An aspartate in a highly charged loop marked the binding site on the target, a bacterial C_GCAxxG_C_C family protein, with nonpolar side chains from neighbouring helices close by. The starting design was a helical minibinder of 68 residues. All structures and binding effects described here were computed by a prediction model, and none was measured in a laboratory.

Target sequence: MNPEQMRQRAIELFNQRFHCSQAILAVGQEKLHCVNEDVIKALGAFGGGVASSGRICGTLTGGVALISSLFSRGNLQEKEDPRMWKLSAKLNRKFEELTAPFGGVDCANIAQMNWRDAAAVKDFYGNPESRRQHCVKLVGDFAYALGELLEQEKLD

Starting binder: SWQAKLEAAERWIQRNMRAQILLQRAIRKGMSDAEIERELRRILSYLLGITEAETAAAVEVMQRLARQ

Structure prediction before any mutation:
Amino acid sequence: MNPEQMRQRAIELFNQRFHCSQAILAVGQEKLHCVNEDVIKALGAFGGGVASSGRICGTLTGGVALISSLFSRGNLQEKEDPRMWKLSAKLNRKFEELTAPFGGVDCANIAQMNWRDAAAVKDFYGNPESRRQHCVKLVGDFAYALGELLEQEKLD
Amino acid sequence: SWQAKLEAAERWIQRNMRAQILLQRAIRKGMSDAEIERELRRILSYLLGITEAETAAAVEVMQRLARQ
């Protein structure tokens, strides 16, 4: 799967109602030929900018979770690979670049959504002209960038 | 026992995402036994307290799985 295929696949998953965090994580796992559903589940509540609070966009947290799952430790008998910080910082910088047109990195900046307002939520998903279009573009662009990073680092 | 180390190594390989990614790459790209050993030893260097016998067992298991 090349970076353009990752873009399209992530958009497909997002439109099938994975949260942005899960779509990015899952497509990264697909590129690496190692799907772990429990890690995907763990990212569900990062949707809506962490528990629907409008904070950091789940697109970034999904990519960072992929890197962390490879290079952090899951028990005290392991040590962390320093590539965890190196590669997650690269993803963060790319995300800042991609979100600059939206005025910030938070879900609130990109979607301009109040997740506590039921009518706003209904419009976000039901109206094809809603700010959700910006989330779709961002999910695709970031999945592409993730694919490039994984190839550059020879992780695939 | 040696057999016990092989069984533990196989369980670890099945659960460890970096090990699984390496195994899938070894199969797809036809990595040599030497390439598999080099890369798996790098991954294993992040396990505290692993013995050389445990390392050797994990390397042997992955080389065998890649040939299946």
């Amino acid at each position: 799967m090349n970076p353009e295929q990752m873009r399209q696949r992530a958009i497909e998953l997002f439109n099938q109602r994975f949260h942005c965090s899960q779509a990015i994580l899952a497509v990264g796992q697909e590129k690496l030929h190692c799907v772990n559903e429990d890690v995907i589940k763990a990212l569900g509540a990062f949707g809506g900018g962490v528990a629907s609070s409008g904070r950091i966009c789940g697109t970034l947290t999904g990519g960072v979770a992929l890197i962390s799952s490879l290079f952090s430790r899951g028990n005290l008998q392991e040590k962390e690979d320093p590539r965890m910080w190196k590669l997650s910082a690269k993803l963060n910088r790319k995300f800042e670049e991609l979100t600059a047109p939206f005025g910030g990195v938070d879900c609130a900046n990109i979607a301009q959504m109040n997740w506590r307002d039921a009518a706003a939520v209904k419009d976000f998903y039901g109206n094809p002209e809603s700010r959700r279009q910006h989330c779709v573009k961002l999910v695709g662009d970031f999945a592409y960038a993730l694919g490039e990073l994984l190839e550059q680092e020879k992780l695939d | 026992s040696w057999q016990a180390k092989l069984e533990a190594a196989e369980r670890w390989i099945q659960r460890n995402m970096r090990a699984q990614i390496l195994l899938q790459r070894a199969i797809r790209k036809g990595m040599s036994d030497a390439e598999i050993e080099r890369e798996l030893r790098r991954i294993l260097s992040y396990l505290l307290g692993i013995t050389e016998a445990e390392t050797a067992a994990a390397v042997e298991v992955m080389q065998r799985l890649a040939r299946q």

That aspartate, target D81, formed a salt bridge with binder R18 and a hydrogen bond with binder Y46. The binder's second helix lay against target L32 to N36, L70 and F71, while the end of its third helix and the following loop ran along target Q77 to P82. Each variant was made from, and compared with, the best design so far, termed the reference.

The replacement I21->W enlarged a second-helix residue that rested on target L32 and C34. Predicted affinity was about the same, and the starting design remained the reference. The tryptophan touched target L32, L70 and L155 and hydrogen-bonded to the L155 backbone, gains perhaps offset by lost packing on target C34 and E78.

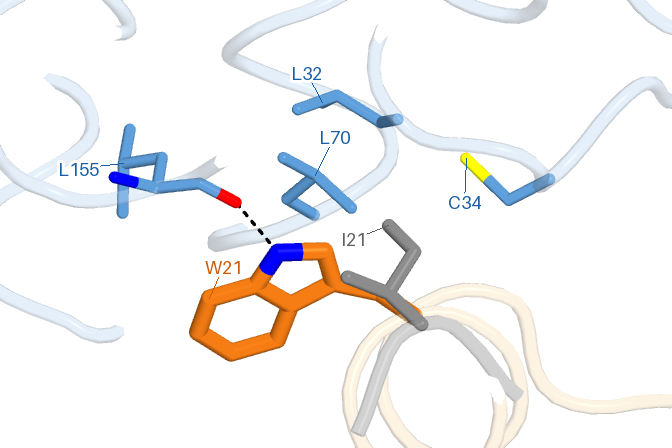
I21->W, with the old side chain in gray, the new one in orange, and target L32, C34, L70 and L155 in blue. These views use one predicted model apiece and draw its polar contacts as dashes; the text goes by what most predictions agree on, which may be fewer bonds.

In the third helix, S45->Y replaced a serine that only grazed target K79. The change was expected to enhance affinity, and this variant became the reference. The tyrosine packed against K79, probably because its ring offered a broad surface to the lysine's hydrocarbon stem.

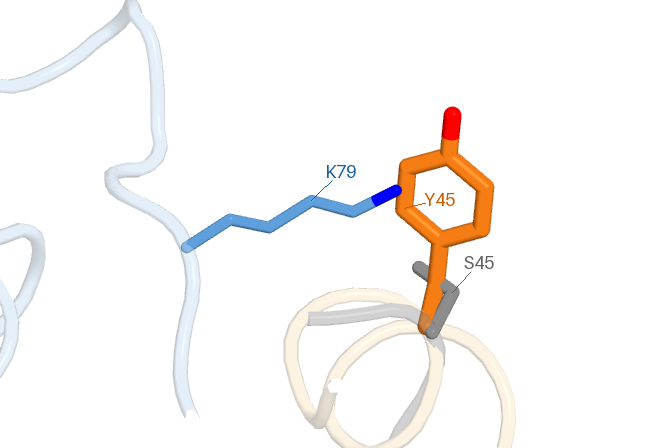
S45->Y beside target K79.

The next variant combined W12->Y, I21->L and R28->T. Binder W12, in the first helix, had no consistent partner, whereas I21 met target L32 and C34, and R28, in the second helix, met target H33. The set was expected to reduce affinity sharply and was dropped. The binder could not be placed reliably, and no single replacement could be blamed.

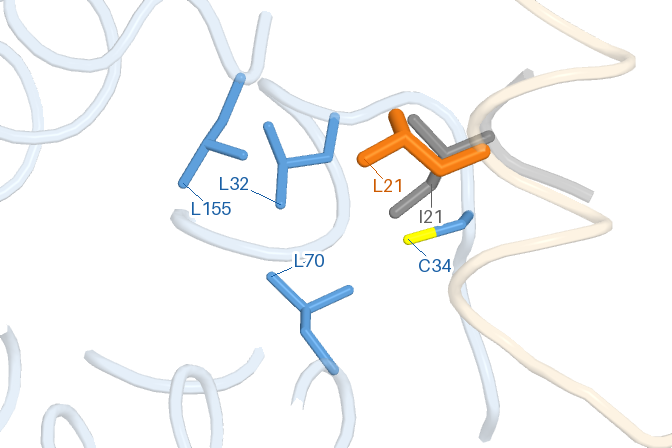
I21->L near target L32, C34, L70 and L155.

R28->Y changed the same partner of target H33, together with L48->E in the binder loop, where the leucine lay along target Q77, E78 and K79 and shared a backbone hydrogen bond with Q77. A large reduction in affinity was expected, so the reference stood. No dependable complex emerged, although a glutamate could plausibly have been repelled by target E78.

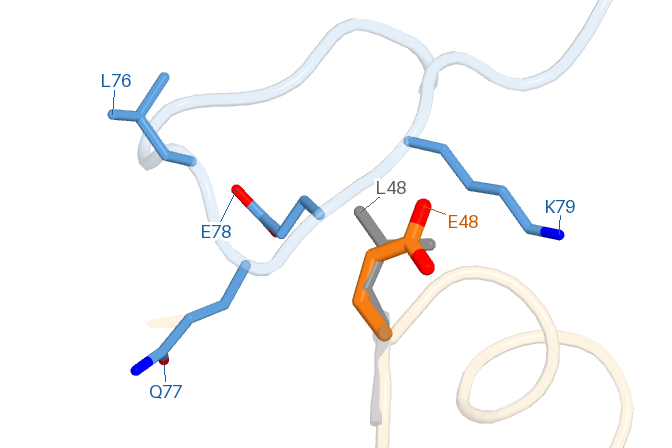
L48->E alongside target L76, Q77, E78 and K79.

R18->Q, L47->K and L48->A were made together. Besides its salt bridge, binder R18 packed against target L70 and F71, while loop residue L47 touched target E78 and L48 followed target Q77 to K79. This variant was expected to reduce affinity greatly and was not kept. Its binding geometry was uncertain, but losing both a charge pair and leucine packing may have contributed.

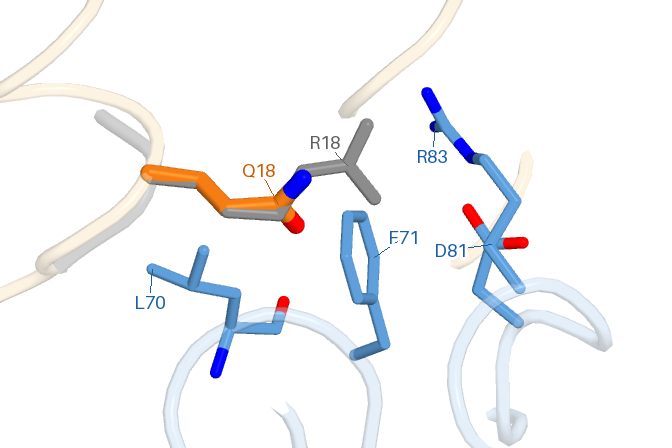
R18->Q among target L70, F71, D81 and R83.

Another variant joined R25->N and R28->N with L48->E. In the reference, these second-helix arginines respectively hydrogen-bonded to the target L155 backbone and leaned on target H33, and L48 lined the target loop. Expected affinity fell steeply, leaving the reference unchanged. No trustworthy arrangement was obtained; the asparagines may have been too short, though the glutamate could equally have been responsible.

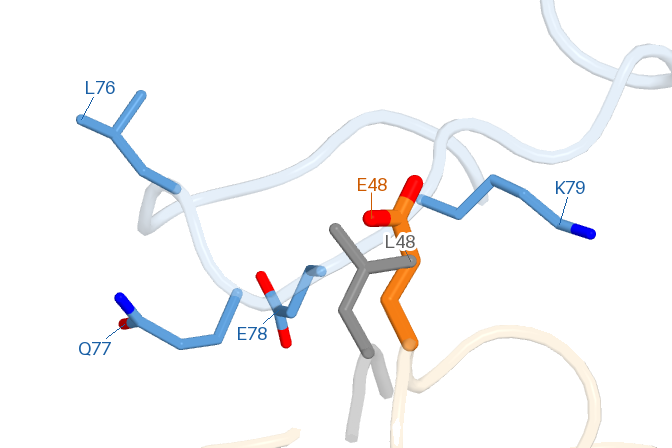
L48->E next to the target stretch from L76 to K79.

R28->K, on its own, exchanged the arginine resting on target H33 for another positive residue. It was expected to reduce affinity, and arginine was retained. The model gave no reliable contacts to explain this, but charge alone appeared insufficient, possibly because the flat guanidinium group suited the histidine ring better.

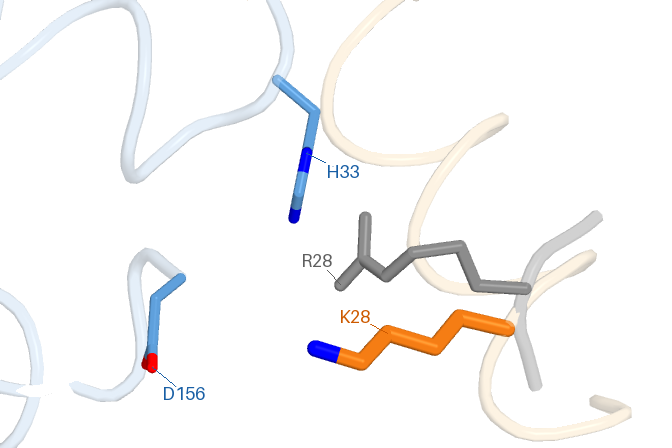
R28->K with target H33 and D156.

R18->A removed the side chain paired with target D81, while Y46->R replaced a tyrosine spanning target K79 to P82. Together they were expected to reduce affinity, and neither was kept. A18 scarcely reached target L70. R46 took over the salt bridge and hydrogen-bonded to the backbones of target L70 and F71, but lacked the packing on E80 and P82, suggesting only partial compensation.

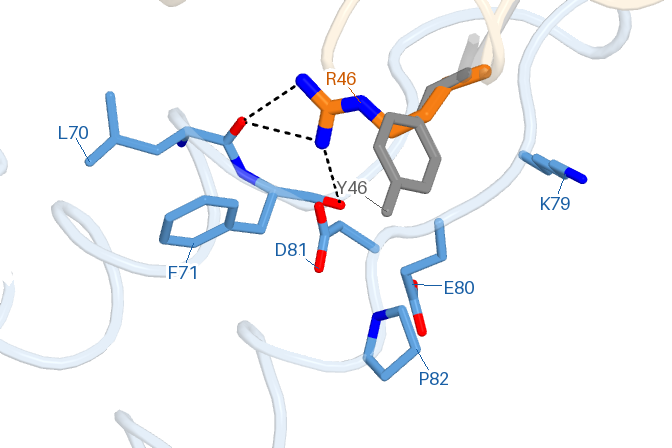
Y46->R amid target L70, F71 and K79 to P82.

I21->W, at the contact with target L32 and C34, returned alongside R42->E and L48->I. Third-helix R42 had no stable partner, and L48 bordered target Q77 to K79. The combination was expected to enhance affinity and became the reference. W21 packed against target L32 and L155 and bonded to the L155 backbone, I48 preserved the leucine's contacts, and E42 remained unengaged. Binder R25 also gained a hydrogen bond to the target D156 backbone. Since tryptophan alone had earlier made little difference, the source of the gain was unresolved.

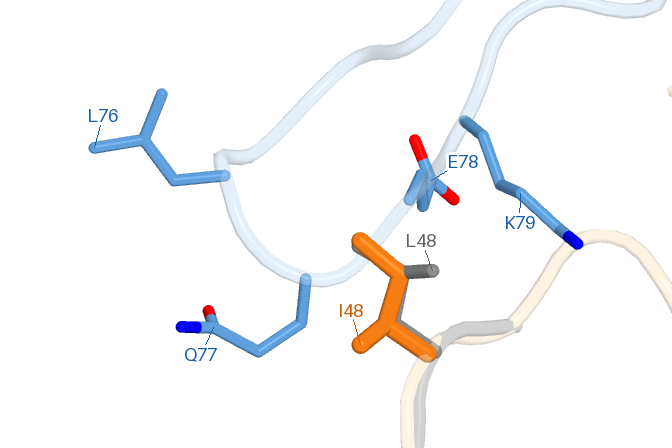
L48->I against target L76, Q77, E78 and K79.

Y46->R was then paired with L47->V, altering the residues that covered target K79 to P82 and E78, respectively. The pair was expected to reduce affinity and was set aside. Both new residues merely brushed the target loop, binder Y45 left target K79, and binder I48 lost its backbone bond to target Q77. The whole segment appeared to have loosened.

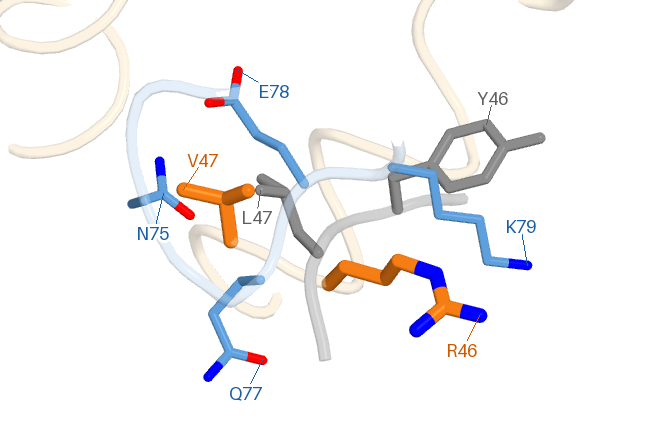
Y46->R and L47->V near target N75, Q77, E78 and K79, with the old binder laid onto the new pose.

L47->N put a small polar side chain where leucine had touched target E78. No appreciable change in affinity was expected, and the leucine stayed. The asparagine made only glancing contact with target Q77 and E78, and binder Y46 lost its hydrogen bond to target D81. Neither that bond nor the leucine's packing seemed essential.

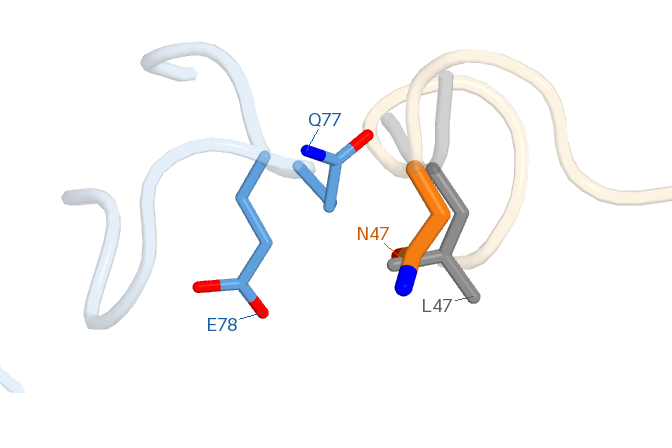
L47->N beside target Q77 and E78.

Y46->D replaced the ring lying across target K79 to P82 with a short acid. This single replacement was expected to reduce affinity severely and was rejected. The backbone bond and packing with target K79 survived, but packing on E80 to P82 vanished, and the carboxylate sat near target D81. Lost surface and charge repulsion were the likely causes.

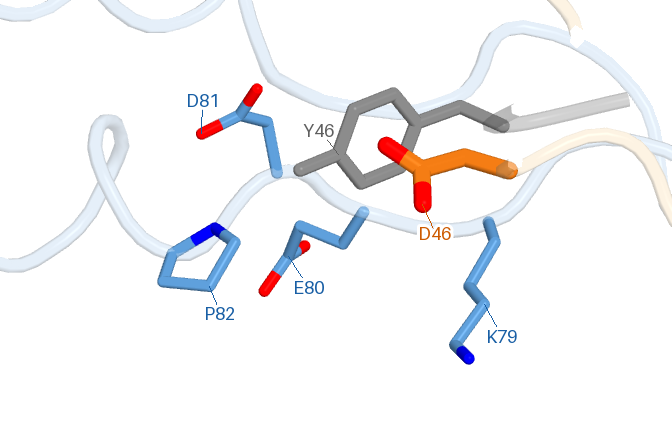
Y46->D facing target K79, E80, D81 and P82.

Q24->H, R25->Y and I48->V spanned both parts of the interface. Second-helix Q24 had touched target H33, R25 had bonded to the backbones of target K154 and D156, and I48 had lined target Q77 to K79. Affinity was expected to be much reduced, and the reference held. The complex could not be modelled with confidence, though tyrosine would probably have struggled to reproduce the arginine's hydrogen bonds.

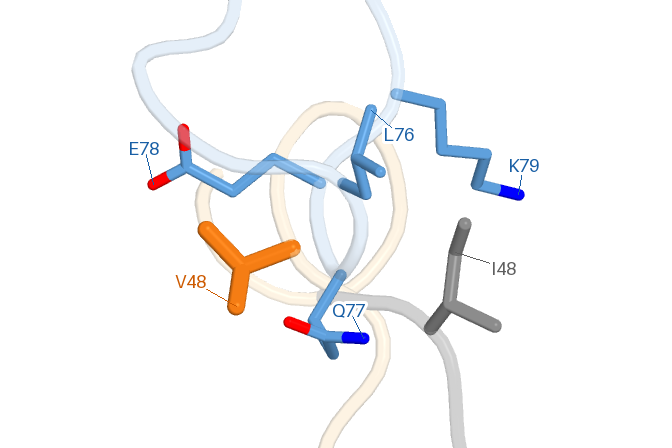
I48->V near target L76 to K79, with the variant laid onto the earlier design's pose.

W21->L and I48->R replaced the tryptophan on target L32 and L155 and the isoleucine along target Q77 to K79. The variant was expected to reduce affinity strongly and was discarded. L21 packed among target L32, C34, L70 and L155 without the tryptophan's hydrogen bond. R48 kept the backbone bond but lost target E78 and approached target R73, so repulsion may have added to the cost.

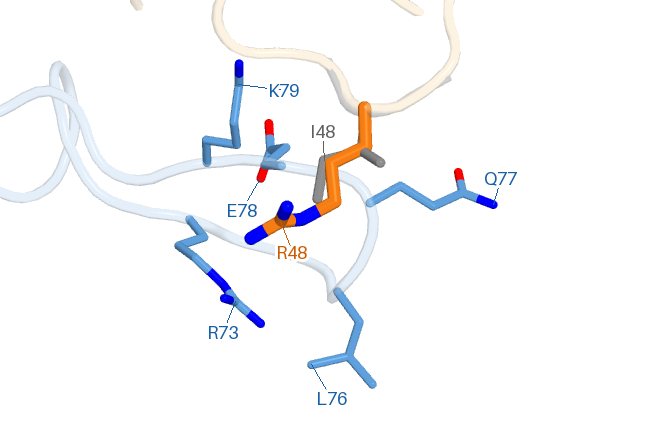
I48->R with target R73 and L76 to K79.

In the second helix, M17->F replaced a methionine that contacted target N36 and S69. Enhanced affinity was expected, and the phenylalanine was carried forward. It kept both contacts and added target Q29, C34 and L70, while binder R28 gained a hydrogen bond to the target D156 backbone. The rigid ring probably filled this partly nonpolar surface more completely.

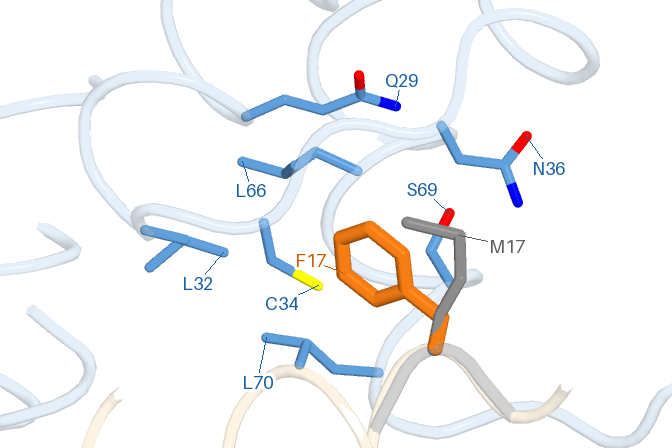
M17->F among target Q29, L32, C34, N36, L66, S69 and L70.

Y45->S and L47->R changed the residues packed against target K79 and E78, respectively. The two were expected to enhance affinity, giving a new reference. S45 only skimmed target K79, as R47 did Q77 and E78. Elsewhere, binder W12 gained a hydrogen bond to target E78 and I48 packed against target K79, although binder E42 neared the like-charged target D81. These contacts did not clearly explain the gain; arginine may have complemented the loop's acidic residues, but it was not tested alone.

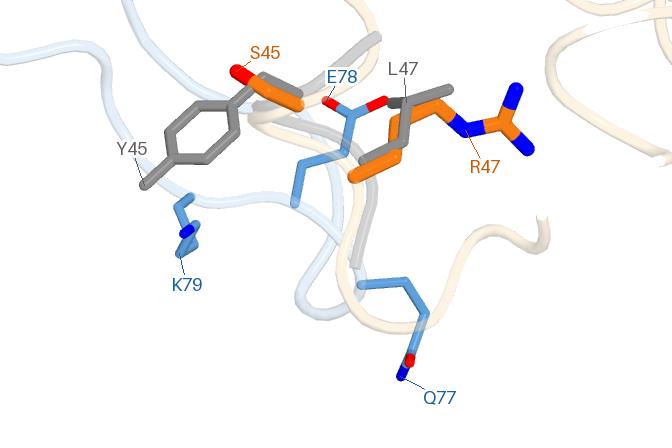
L47->R and Y45->S beside target Q77, E78 and K79.

This variant was the best overall. Its net replacements, M17->F, I21->W, R42->E, L47->R and L48->I, were together expected to enhance affinity greatly over the start, and its interface was predicted with confidence.

Final binder: SWQAKLEAAERWIQRNFRAQWLLQRAIRKGMSDAEIERELREILSYRIGITEAETAAAVEVMQRLARQ

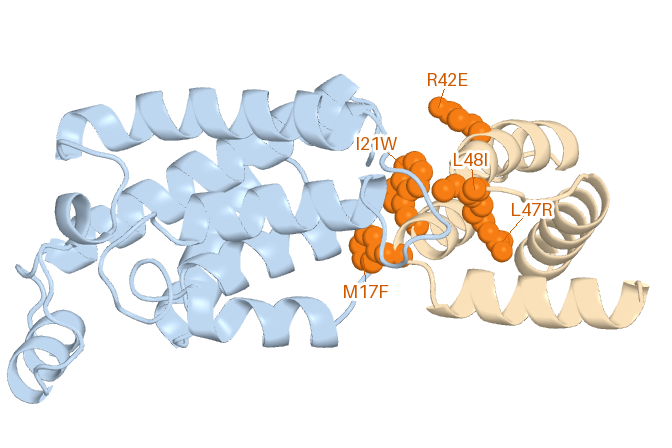
The whole final complex, with the target in pale blue, the binder in pale orange and the side chains that differ from the start as orange spheres.

The predictions favored a binder that held two neighbouring surfaces. On the second helix, they favored phenylalanine at 17 against target C34, S69 and L70, and a bulky nonpolar residue at 21 near target L32, where isoleucine and tryptophan fared alike. The best designs kept arginine at 18 for target D81, at 25 for the target's C-terminal backbone and at 28 for target H33, although only 28 was tested alone, and there even lysine fell short.

Along the target loop, the predictions favored tyrosine at binder position 46 and leucine or isoleucine at 48, with backbone hydrogen bonds to target K79 and Q77. Binder positions 45 and 47 were more permissive and accepted polar side chains. The clearest thing to avoid was an acid at 46, beside target D81. Every variant with arginine at 46 or either charge at 48 also had lower predicted affinity, though each carried other replacements as well.